# A helical minibinder against a PurM-like domain

The target is a PurM-like C-terminal domain-containing protein from Rhodobacterales: MAAADLIAGQPQAGDLLVVIGDTQGHLGQSALLAEAFGIEAGPPPPVDLAAEIASAKTLLANRKLVQAARDLGDGGLALTAFRMADAAGLGLMLRSGDIGQLFGEDQARYLVAIRPGDLPNVQAQGVRVTEVGTLGGDTVTLGTDTAPLAELSKLYRTAFATALGV

The starting design is a 73-residue minibinder: MSKSKSYSILIFVLLRMMLEEALEEVERNGDGPEVIEEKVEKILEHVKDYLDEEQFEKMKEVILRELRRWRRR

A model of the two together, with the target as the first chain:
């Protein structure tokens, strides 16, 4: 059970998205992604227990500011942020269009939503803390690429329902 | 629709996640392999319109090959 499981809540429109932990852009175990898109996958992300502990401590030290939290893992930042946003019915803007930043599966990372006025109050405690985007609106933007939230939500929810037999 | 590389990758990651959920559900229910194939085909049909034809066919090839590897385990 990750430390993010101890934080209950949903974000609101206008919240900032922040990543706790380092992103080097390791595509990880996603050899299928590398093959499908002709992208070199690179080495798998290293396992670093000290980094896991540091990121978890940083998340918990800031828990009063955190409106929602999720572990970053499979699908990287883009999938995790989309799932957080879609669950709350919100659009999403991620600043980077870099594939490694968007889809890297680097370990020891959390995605959190915080109120925009609270960013100066976040305590990094020796761990990288990066503002990566915002929640709100009716679109999903990945760098310069934009699509309507409703279309991606429909795809996700319809295909997921088909997979589960409902 | 946007057919940018970032969007295509997000769609593929969503598809992979949905496939994994479908396989878990099939295993939990004790369903046969034909149920898996039906679910995968339906999921692929939902995705088809979000990708250009060339990228969709490449992704379909990768997904179906991985499904066959799972079935041999």
């Amino acid at each position: 059970m990750a430390a993010a499981d101890l934080i209950a809540g949903q974000p609101q429109a206008g919240d900032l998205l922040v990543v706790i932990g380092d992103t080097q852009g390791h595509l990880g175990q996603s050899a299928l992604l590398a093959e499908a898109f002709g992208i070199e996958a690179g080495p798998p992300p290293p396992v670093d227990l000290a980094a896991e502990i540091a990121s978890a401590k940083t998340l918990l030290a800031n828990r009063k500011l955190v409106q929602a939290a999720r572990d970053l893992g499979d699908g990287g930042l883009a999938l995790t942020a989309f799932r957080m946003a879609d669950a709350a019915g919100l659009g999403l803007m991620l600043r980077s269009g870099d594939i490694g930043q968007l889809f890297g599966e680097d370990q020891a990372r959390y995605l959190v939503a915080i109120r925009p006025g609270d960013l100066p109050n976040v305590q990094a405690q020796g761990v990288r803390v990066t503002e990566v985007g915002t929640l709100g609106g009716d679109t999903v933007t990945l760098g310069t690429d934009t699509a309507p939230l409703a279309e991606l939500s429909k795809l996700y929810r319809t295909a997921f329902a088909t997979a589960l037999g409902v | 629709m946007s057919k940018s590389k970032s969007y295509s990758i997000l769609i593929f990651v969503l598809l992979r996640m949905m496939l994994e959920e479908a396989l878990e559900e099939v295993e939990r229910n004790g369903d046969g392999p034909e149920v898996i194939e039906e679910k995968v085909e339906k999921i692929l049909e939902h995705v088809k319109d979000y990708l250009d034809e060339e990228q969709f066919e490449k992704m379909k090839e990768v997904i179906l090959r991985e499904l066959r590897r799972w079935r041999r385990r």

The site is largely hydrophobic. One flank is the target helix carrying L32, L33, E35, A36 and F37, and the other is the helical stretch from E151 to L164. Between them lie L79, F82 and F103, with charged R83 and E105 nearby, and at one end are the strands bearing V140, L142 and D145 to A147. The binder lays helix 1 through the middle, with helix 2 on the L155 side, helix 3 on the L32 side and Y7 of its N-terminal loop against the strands.

All structures and effects here are predictions from a structural model, plausible but untested by experiment. Each step changes the parent, meaning the best design so far.

## Helix 1 and the middle of the site

Step 1 makes S2→Q and F12→L, and the variant is predicted to perform worse than the parent. The model cannot place it reliably, so there are no new contacts to read. Binder S2 only grazes target T146, whereas F12 covers L32, L33, A36 and F37. That makes position 12 the likelier cause, though the changes are not separated.

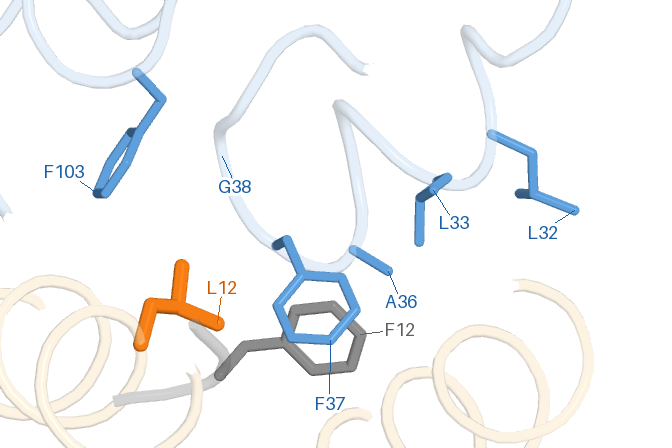
F12→L beside target L32, L33, A36 and F37, with the old side chain gray, the new one orange and target residues blue. Each close-up shows one of several predicted models, with close polar atoms joined by dashes; only those that persist from model to model count as bonds in the text.

Step 2 brings M18→L and E21→D; predicted binding is enhanced. L18 keeps the methionine's contacts with target A159 and F160 and adds Y156. D21 still lies against F160, but its shorter side chain also makes a salt bridge with R83 and a hydrogen bond to Y156, plausibly a better fit for this partly polar spot. The binder repositions, with the backbone of I9 bonding to target D145 as S4 lets go. This variant becomes the parent.

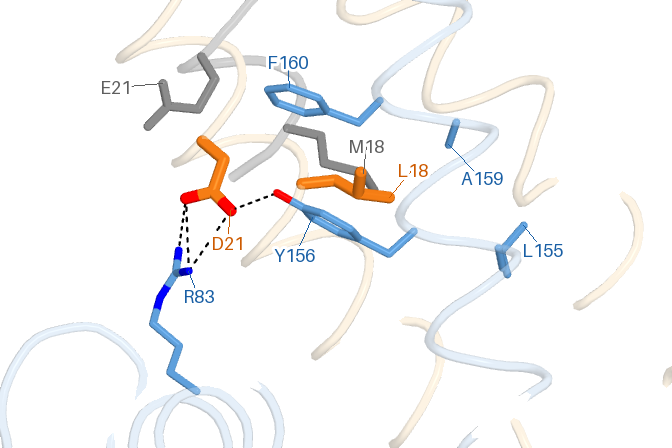
M18→L and E21→D with target R83, Y156, A159 and F160.

In step 3, with L14→I and V47→I, binding probably improves. I14 retains target F82, L155 and Y156 and reaches L152 as well. On helix 2, the extra carbon of I47 turns a glancing contact with L155 into a real one. Both seem to fill out the same greasy patch, and both are carried forward.

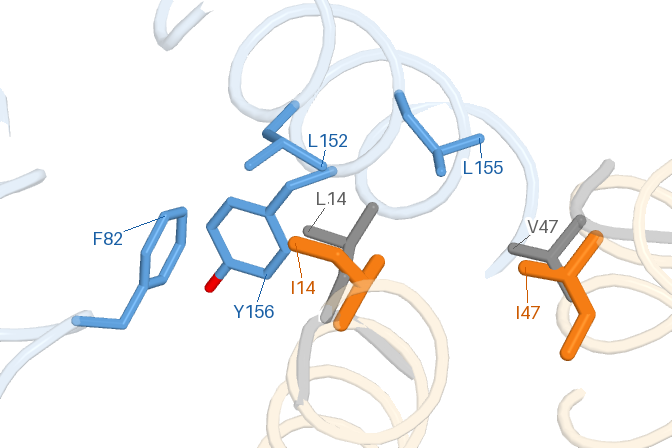
L14→I and V47→I with target F82, L152, L155 and Y156.

Step 4, M17→S with K39→L, looks in the model like a far worse binder than the parent. M17 spans target L79, F82, R83 and Y156, while serine hardly reaches L79 and R83, presumably leaving a hollow mid-interface. L39 sits against A163 and L164 but cannot make the lysine's hydrogen bond to the A163 backbone. The binder also moves, and I9 loses its bond to D145.

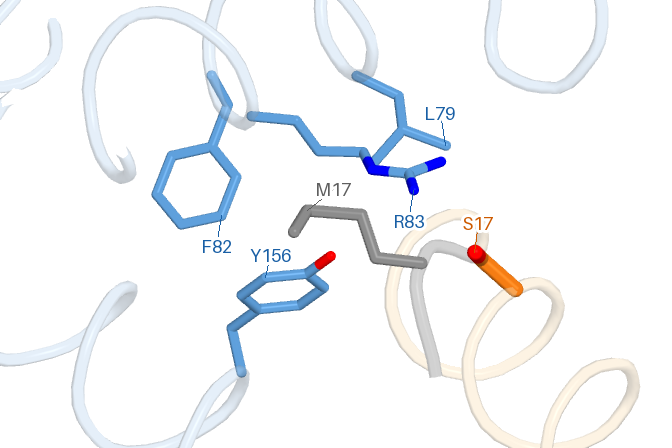
M17→S with target L79, F82, R83 and Y156.

For step 5, my guess from the model is that E25→P with I47→M weakens binding. P25 gives up the glutamate's contact with target L164, and proline may disturb helix 1. M47 meets L155 just as isoleucine does. Nearby, binder H46 trades its hydrogen bond to T162 for bonds to T158 and the A159 backbone.

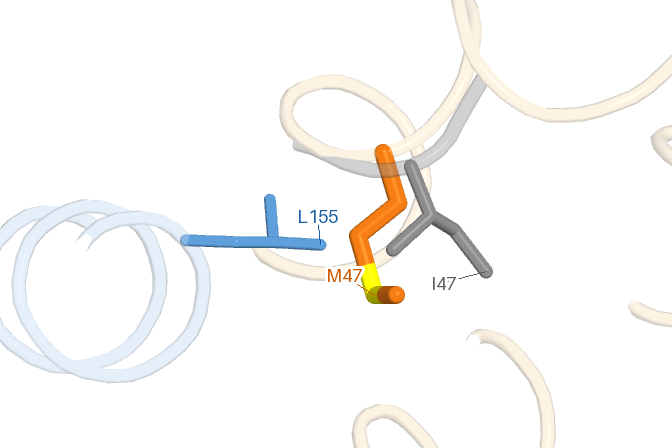
I47→M beside target L155.

The step 6 variant, V13→I with K58→N, is predicted to perform on par with the parent. I13 keeps target F82 and F103 and exchanges L79 for A78 and L142, apparently an even trade among hydrophobic neighbors. N58 rests against E35 as the lysine does. Binder R16 gains a salt bridge with E105 to no evident benefit, and the parent stays.

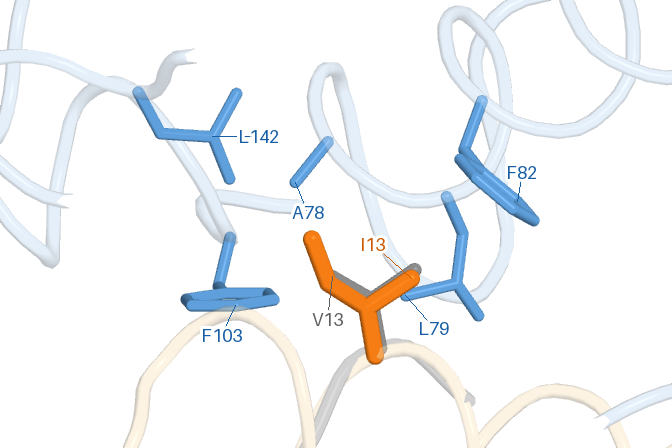
V13→I among target A78, L79, F82, F103 and L142.

## The N-terminal loop and the flanking helices

Step 7 introduces Y7→F and R16→H; modelled binding is diminished. In the current parent, Y7 has left its starting place and lies against target E35 and A36, hydrogen-bonded to both. F7, lacking the hydroxyl, is back in the pocket of V140, L142, D145 to A147 and L152, and the displaced binder loses the bond from I9 to D145. H16 touches L32, where the arginine has only loose contacts. I suspect the rearrangement is the cost.

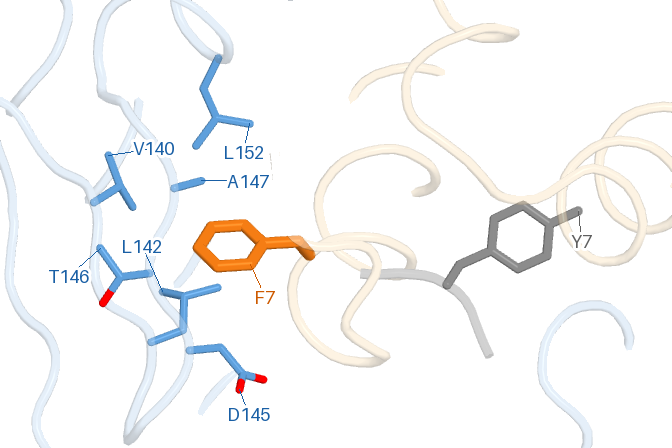
Y7→F near target V140, L142, D145 and L152, with the old binder laid onto the new pose.

With F12→I and R65→D in step 8, binding probably improves. I12 keeps target L32, A36 and F37 but gives up L33 and F103, while binder L15 and R16 settle against L32 and R16 pairs with E105. The compact side chain may let its neighbors sit closer. Position 65 has no lasting target contact in either form, yet an indirect contribution cannot be excluded. This is the new parent.

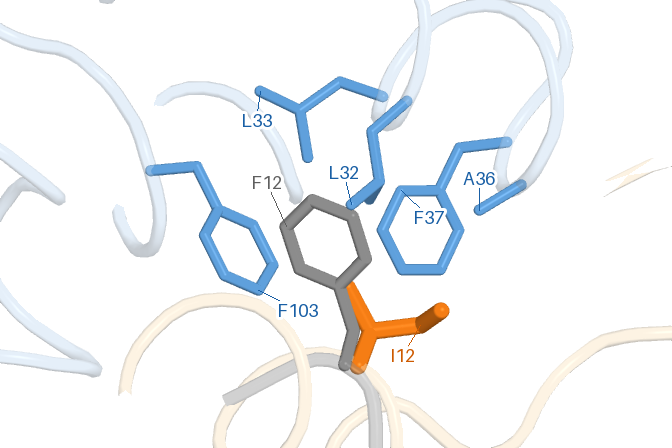
F12→I with target L32, L33, A36, F37 and F103.

Step 9, K39→Y with L51→A, looks like a worse binder than the parent in the prediction. Y39 lies against target A163 and L164 but, like leucine earlier, drops the backbone hydrogen bond. Position 51 stays clear of the target, so any effect there would be indirect. The bonds from binder H46 to T162 and from Y7 to E35 also go.

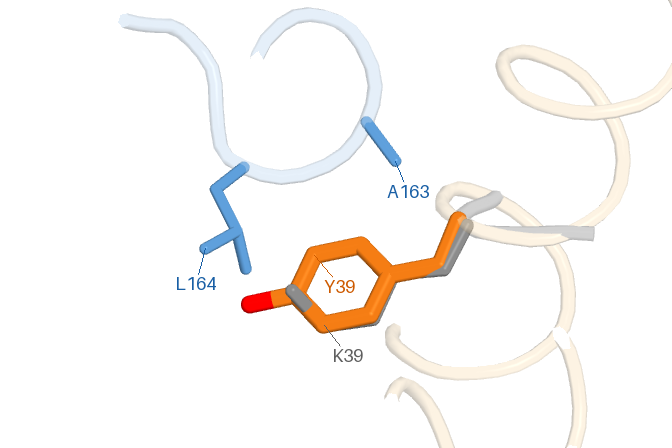
K39→Y beside target A163 and L164.

In step 10, I expect from the model that I14→L with H46→S weakens binding. Leucine keeps target L155 and Y156 but loses F82 and L152, consistent with the preference for isoleucine suggested by step 3. S46 reaches only A159, whereas histidine covers T158, A159 and T162 and hydrogen-bonds to T162. Either loss could account for the result.

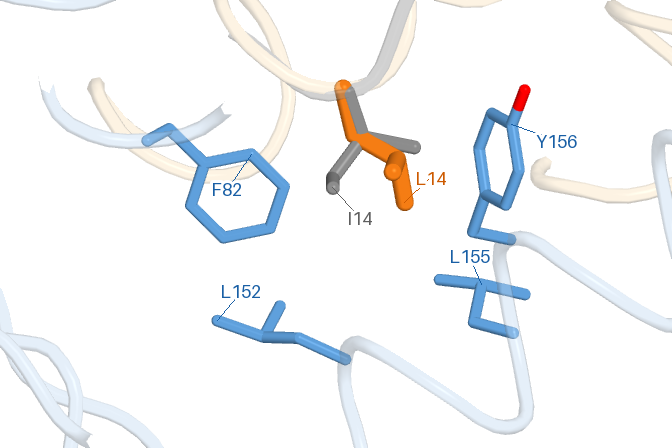
I14→L with target F82, L152, L155 and Y156.

Step 11 combines V13→A and L15→I, and the variant is predicted to do worse than the parent. Alanine holds on to target F103 but loses L79 and F82, while I15 touches L32 as leucine does. Since isoleucine is tolerated at position 13, the likely problem is too little bulk there. Binder I14 also loses L152, and H46 its bond to T162.

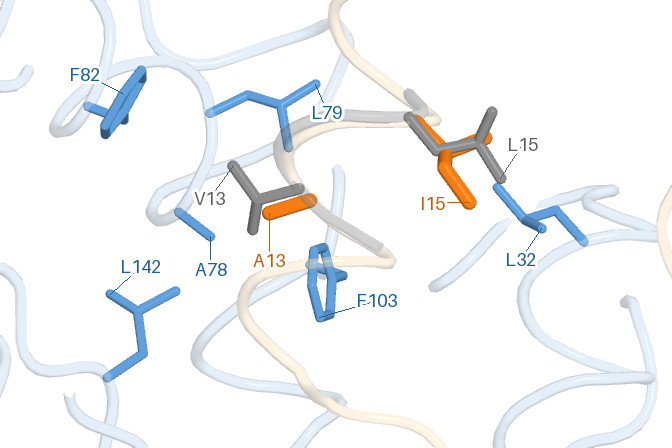
V13→A and L15→I with target L32, L79, F82 and F103.

Step 12 carries Y7→W and E66→I; predicted binding is greatly diminished. Like phenylalanine, W7 leaves target E35 and A36 for the strand pocket, and the binder shifts, pulling I9 off L102 and L142. On helix 3, I66 loses the glutamate's hydrogen bond to the A31 backbone and finds nothing in its place. The two losses may add up.

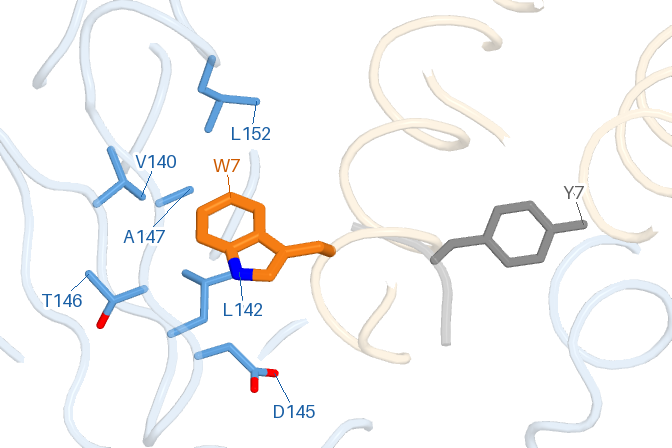
Y7→W near target V140, L142, D145 and L152, with the old binder laid onto the new pose.

## The strand pocket and its surroundings

For I9→L with E20→Q in step 13, binding probably persists unchanged. L9 loses target I99, L102 and F103 but keeps F37, L142 and the backbone bond to D145, which may be what matters most. Q20 replaces a salt bridge to R83 with hydrogen bonds to R83 and D74. The parent is retained.

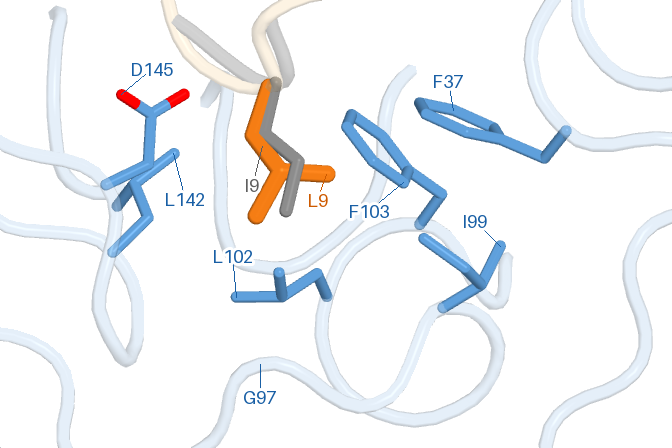
I9→L among target F37, I99, L102, F103, L142 and D145.

The step 14 variant, L10→Y with R16→N, looks like a worse binder than the parent when modelled. In the parent, L10 fills the strand pocket that Y7 occupied at the start. Tyrosine touches the same residues and hydrogen-bonds to the strand backbone, but binder S8 loses D145 and I9 loses F37 and I99, so the ring may crowd its neighbors. N16 is too short to lie properly against L32, L33 and L79, and has no charge to pair with E105.

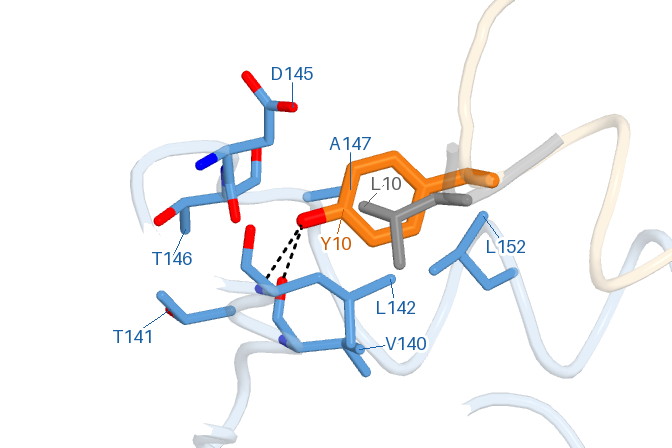
L10→Y with target V140, L142, D145, T146, A147 and L152.

For step 15, the model leads me to expect that I12→K with E20→Q weakens binding severely. K12 keeps target A36 and F37 but loses L32, and binder Y7 comes away from E35 and A36. Q20 still hydrogen-bonds to R83. Because that glutamine is tolerated in step 13, the likelier cause is a charge placed on a hydrophobic patch.

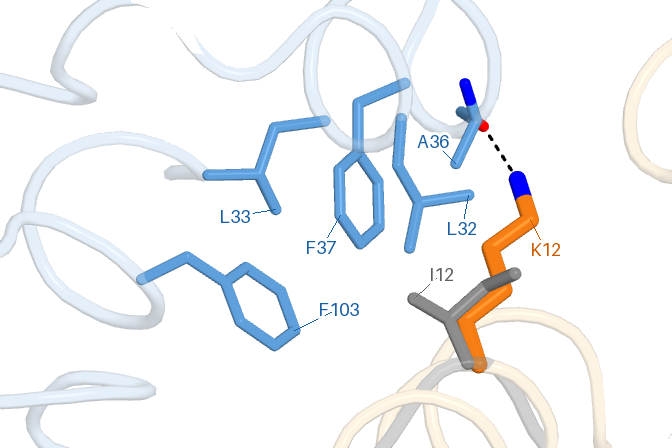
I12→K with target L32, L33, A36 and F37.

Step 16, M1→S with S8→P, is predicted to perform about as well as the parent, which stays. Residue 1 has no persistent target contact either way, and P8 gives up the serine's hydrogen bond to target D145. Binder Y7 swings from E35 and A36 to T146 and A147 and hydrogen-bonds to E151. Its bond to E35 therefore seems replaceable.

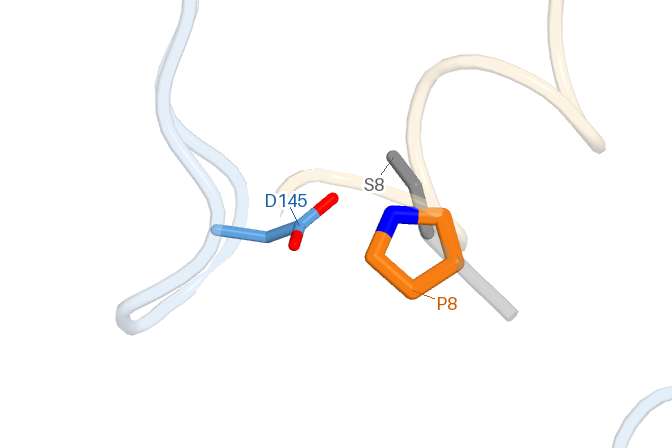
S8→P beside target D145.

Step 17 makes Y7→I and K42→E; computed binding is sharply diminished. I7 moves to target L142 and D145 to A147, and the binder shifts, with I9 again losing L102 and L142. E42 touches T162 where lysine touches A163, which explains little. Every replacement of Y7 has gone to the strands and displaced the binder, perhaps because tyrosine's hydroxyl favors other resting places.

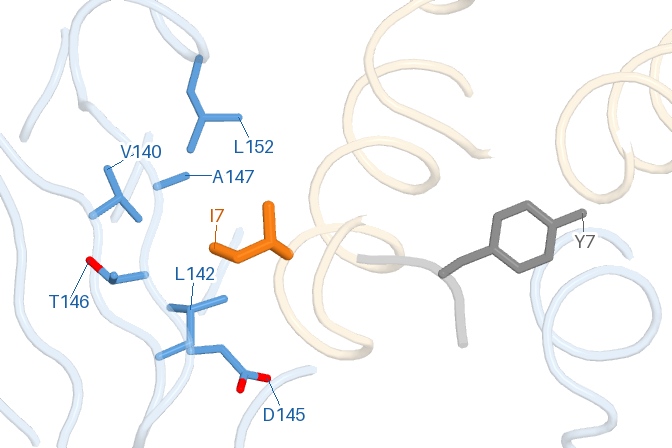
Y7→I near target L142, D145, T146 and A147, with the old binder laid onto the new pose.

## The edges at L32 and F160

With L15→P and E66→N in step 18, binding probably deteriorates badly. No trustworthy placement emerges. In the parent, L15 lies against target L32 and E66 bonds to the A31 backbone. A proline in mid-helix could well distort the binder's main contact surface, although the change at 66 may contribute.

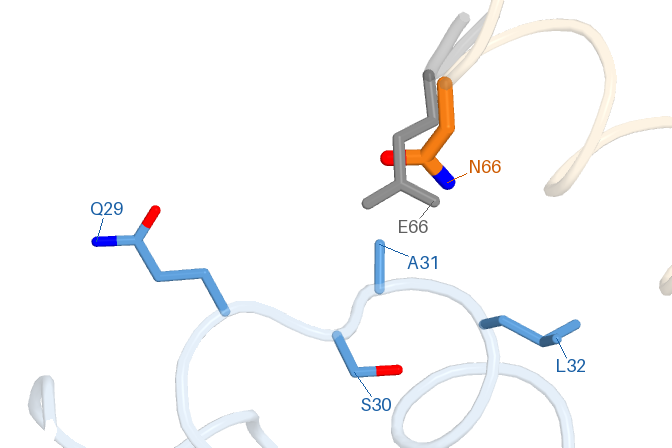
E66→N near target Q29, S30, A31 and L32.

Step 19, A22→L alone, looks like a better binder than the parent in the model. Alanine only brushes target L164, while leucine reaches F160, joining binder L18 and D21 around that ring. The added hydrophobic cover seems to outweigh the loss of E20's salt bridge to R83 and I9's contact with I99. The change is kept.

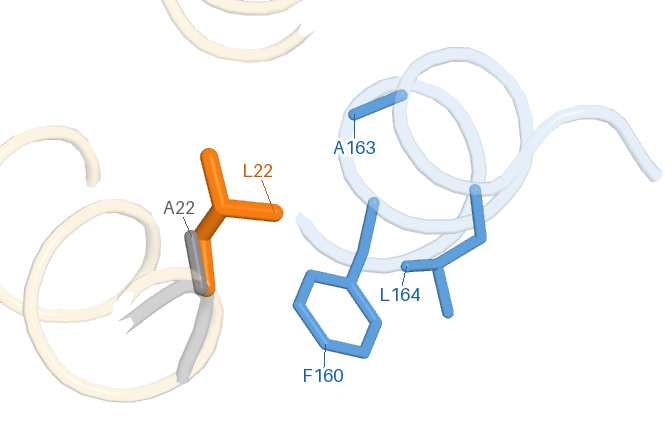
A22→L with target F160, A163 and L164.

## The complex

The step 19 variant is the best design overall, predicted to bind far better than the start, with a confidently modelled interface. It carries F12→I, L14→I, M18→L, E21→D, A22→L, V47→I and R65→D.

Its sequence is: MSKSKSYSILIIVILRMLLEDLLEEVERNGDGPEVIEEKVEKILEHIKDYLDEEQFEKMKEVILDELRRWRRR

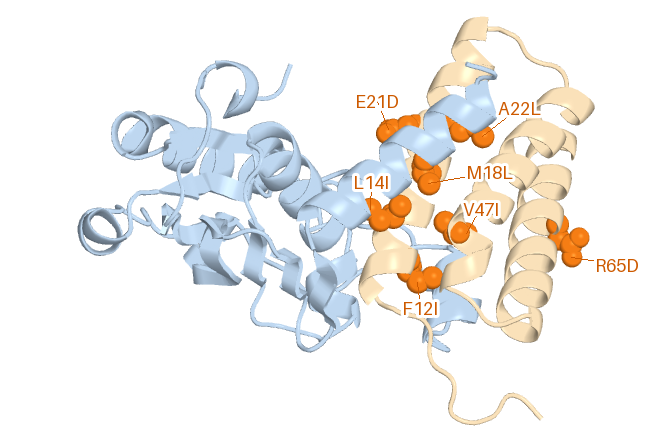
The whole final complex, with the target pale blue, the binder pale orange and side chains that differ from the start as orange spheres.

## What the target wants

The predictions favor a mostly aliphatic face on binder helix 1. That means isoleucine or leucine at 9, leucine at 10 in the strand pocket, isoleucine at 12 against target L32 and F37, and valine or isoleucine at 13. Further along, they favor isoleucine at 14 by F82 and L152, methionine at 17 across the middle, and leucines at 18 and 22 around F160. Only L22 is tested alone, so the other preferences are inferred from paired changes.

Around this face, the favored polar residues are D21 for target R83 and Y156, R16 for E105, and tyrosine at 7. On helix 2, I47 covers L155 and H46 bonds to T162. K39 and E66 are worth keeping for the flanking helices, although the best design no longer shows K39's hydrogen bond. Positions 1, 8, 20 and 58 appear more forgiving.

The predictions argue against small residues at 13, 17 or 46, a charge at 12, a bulky ring at 10, and proline within helix 1. They also disfavor changes that draw residue 7 into the strand pocket and pull I9 away from L142.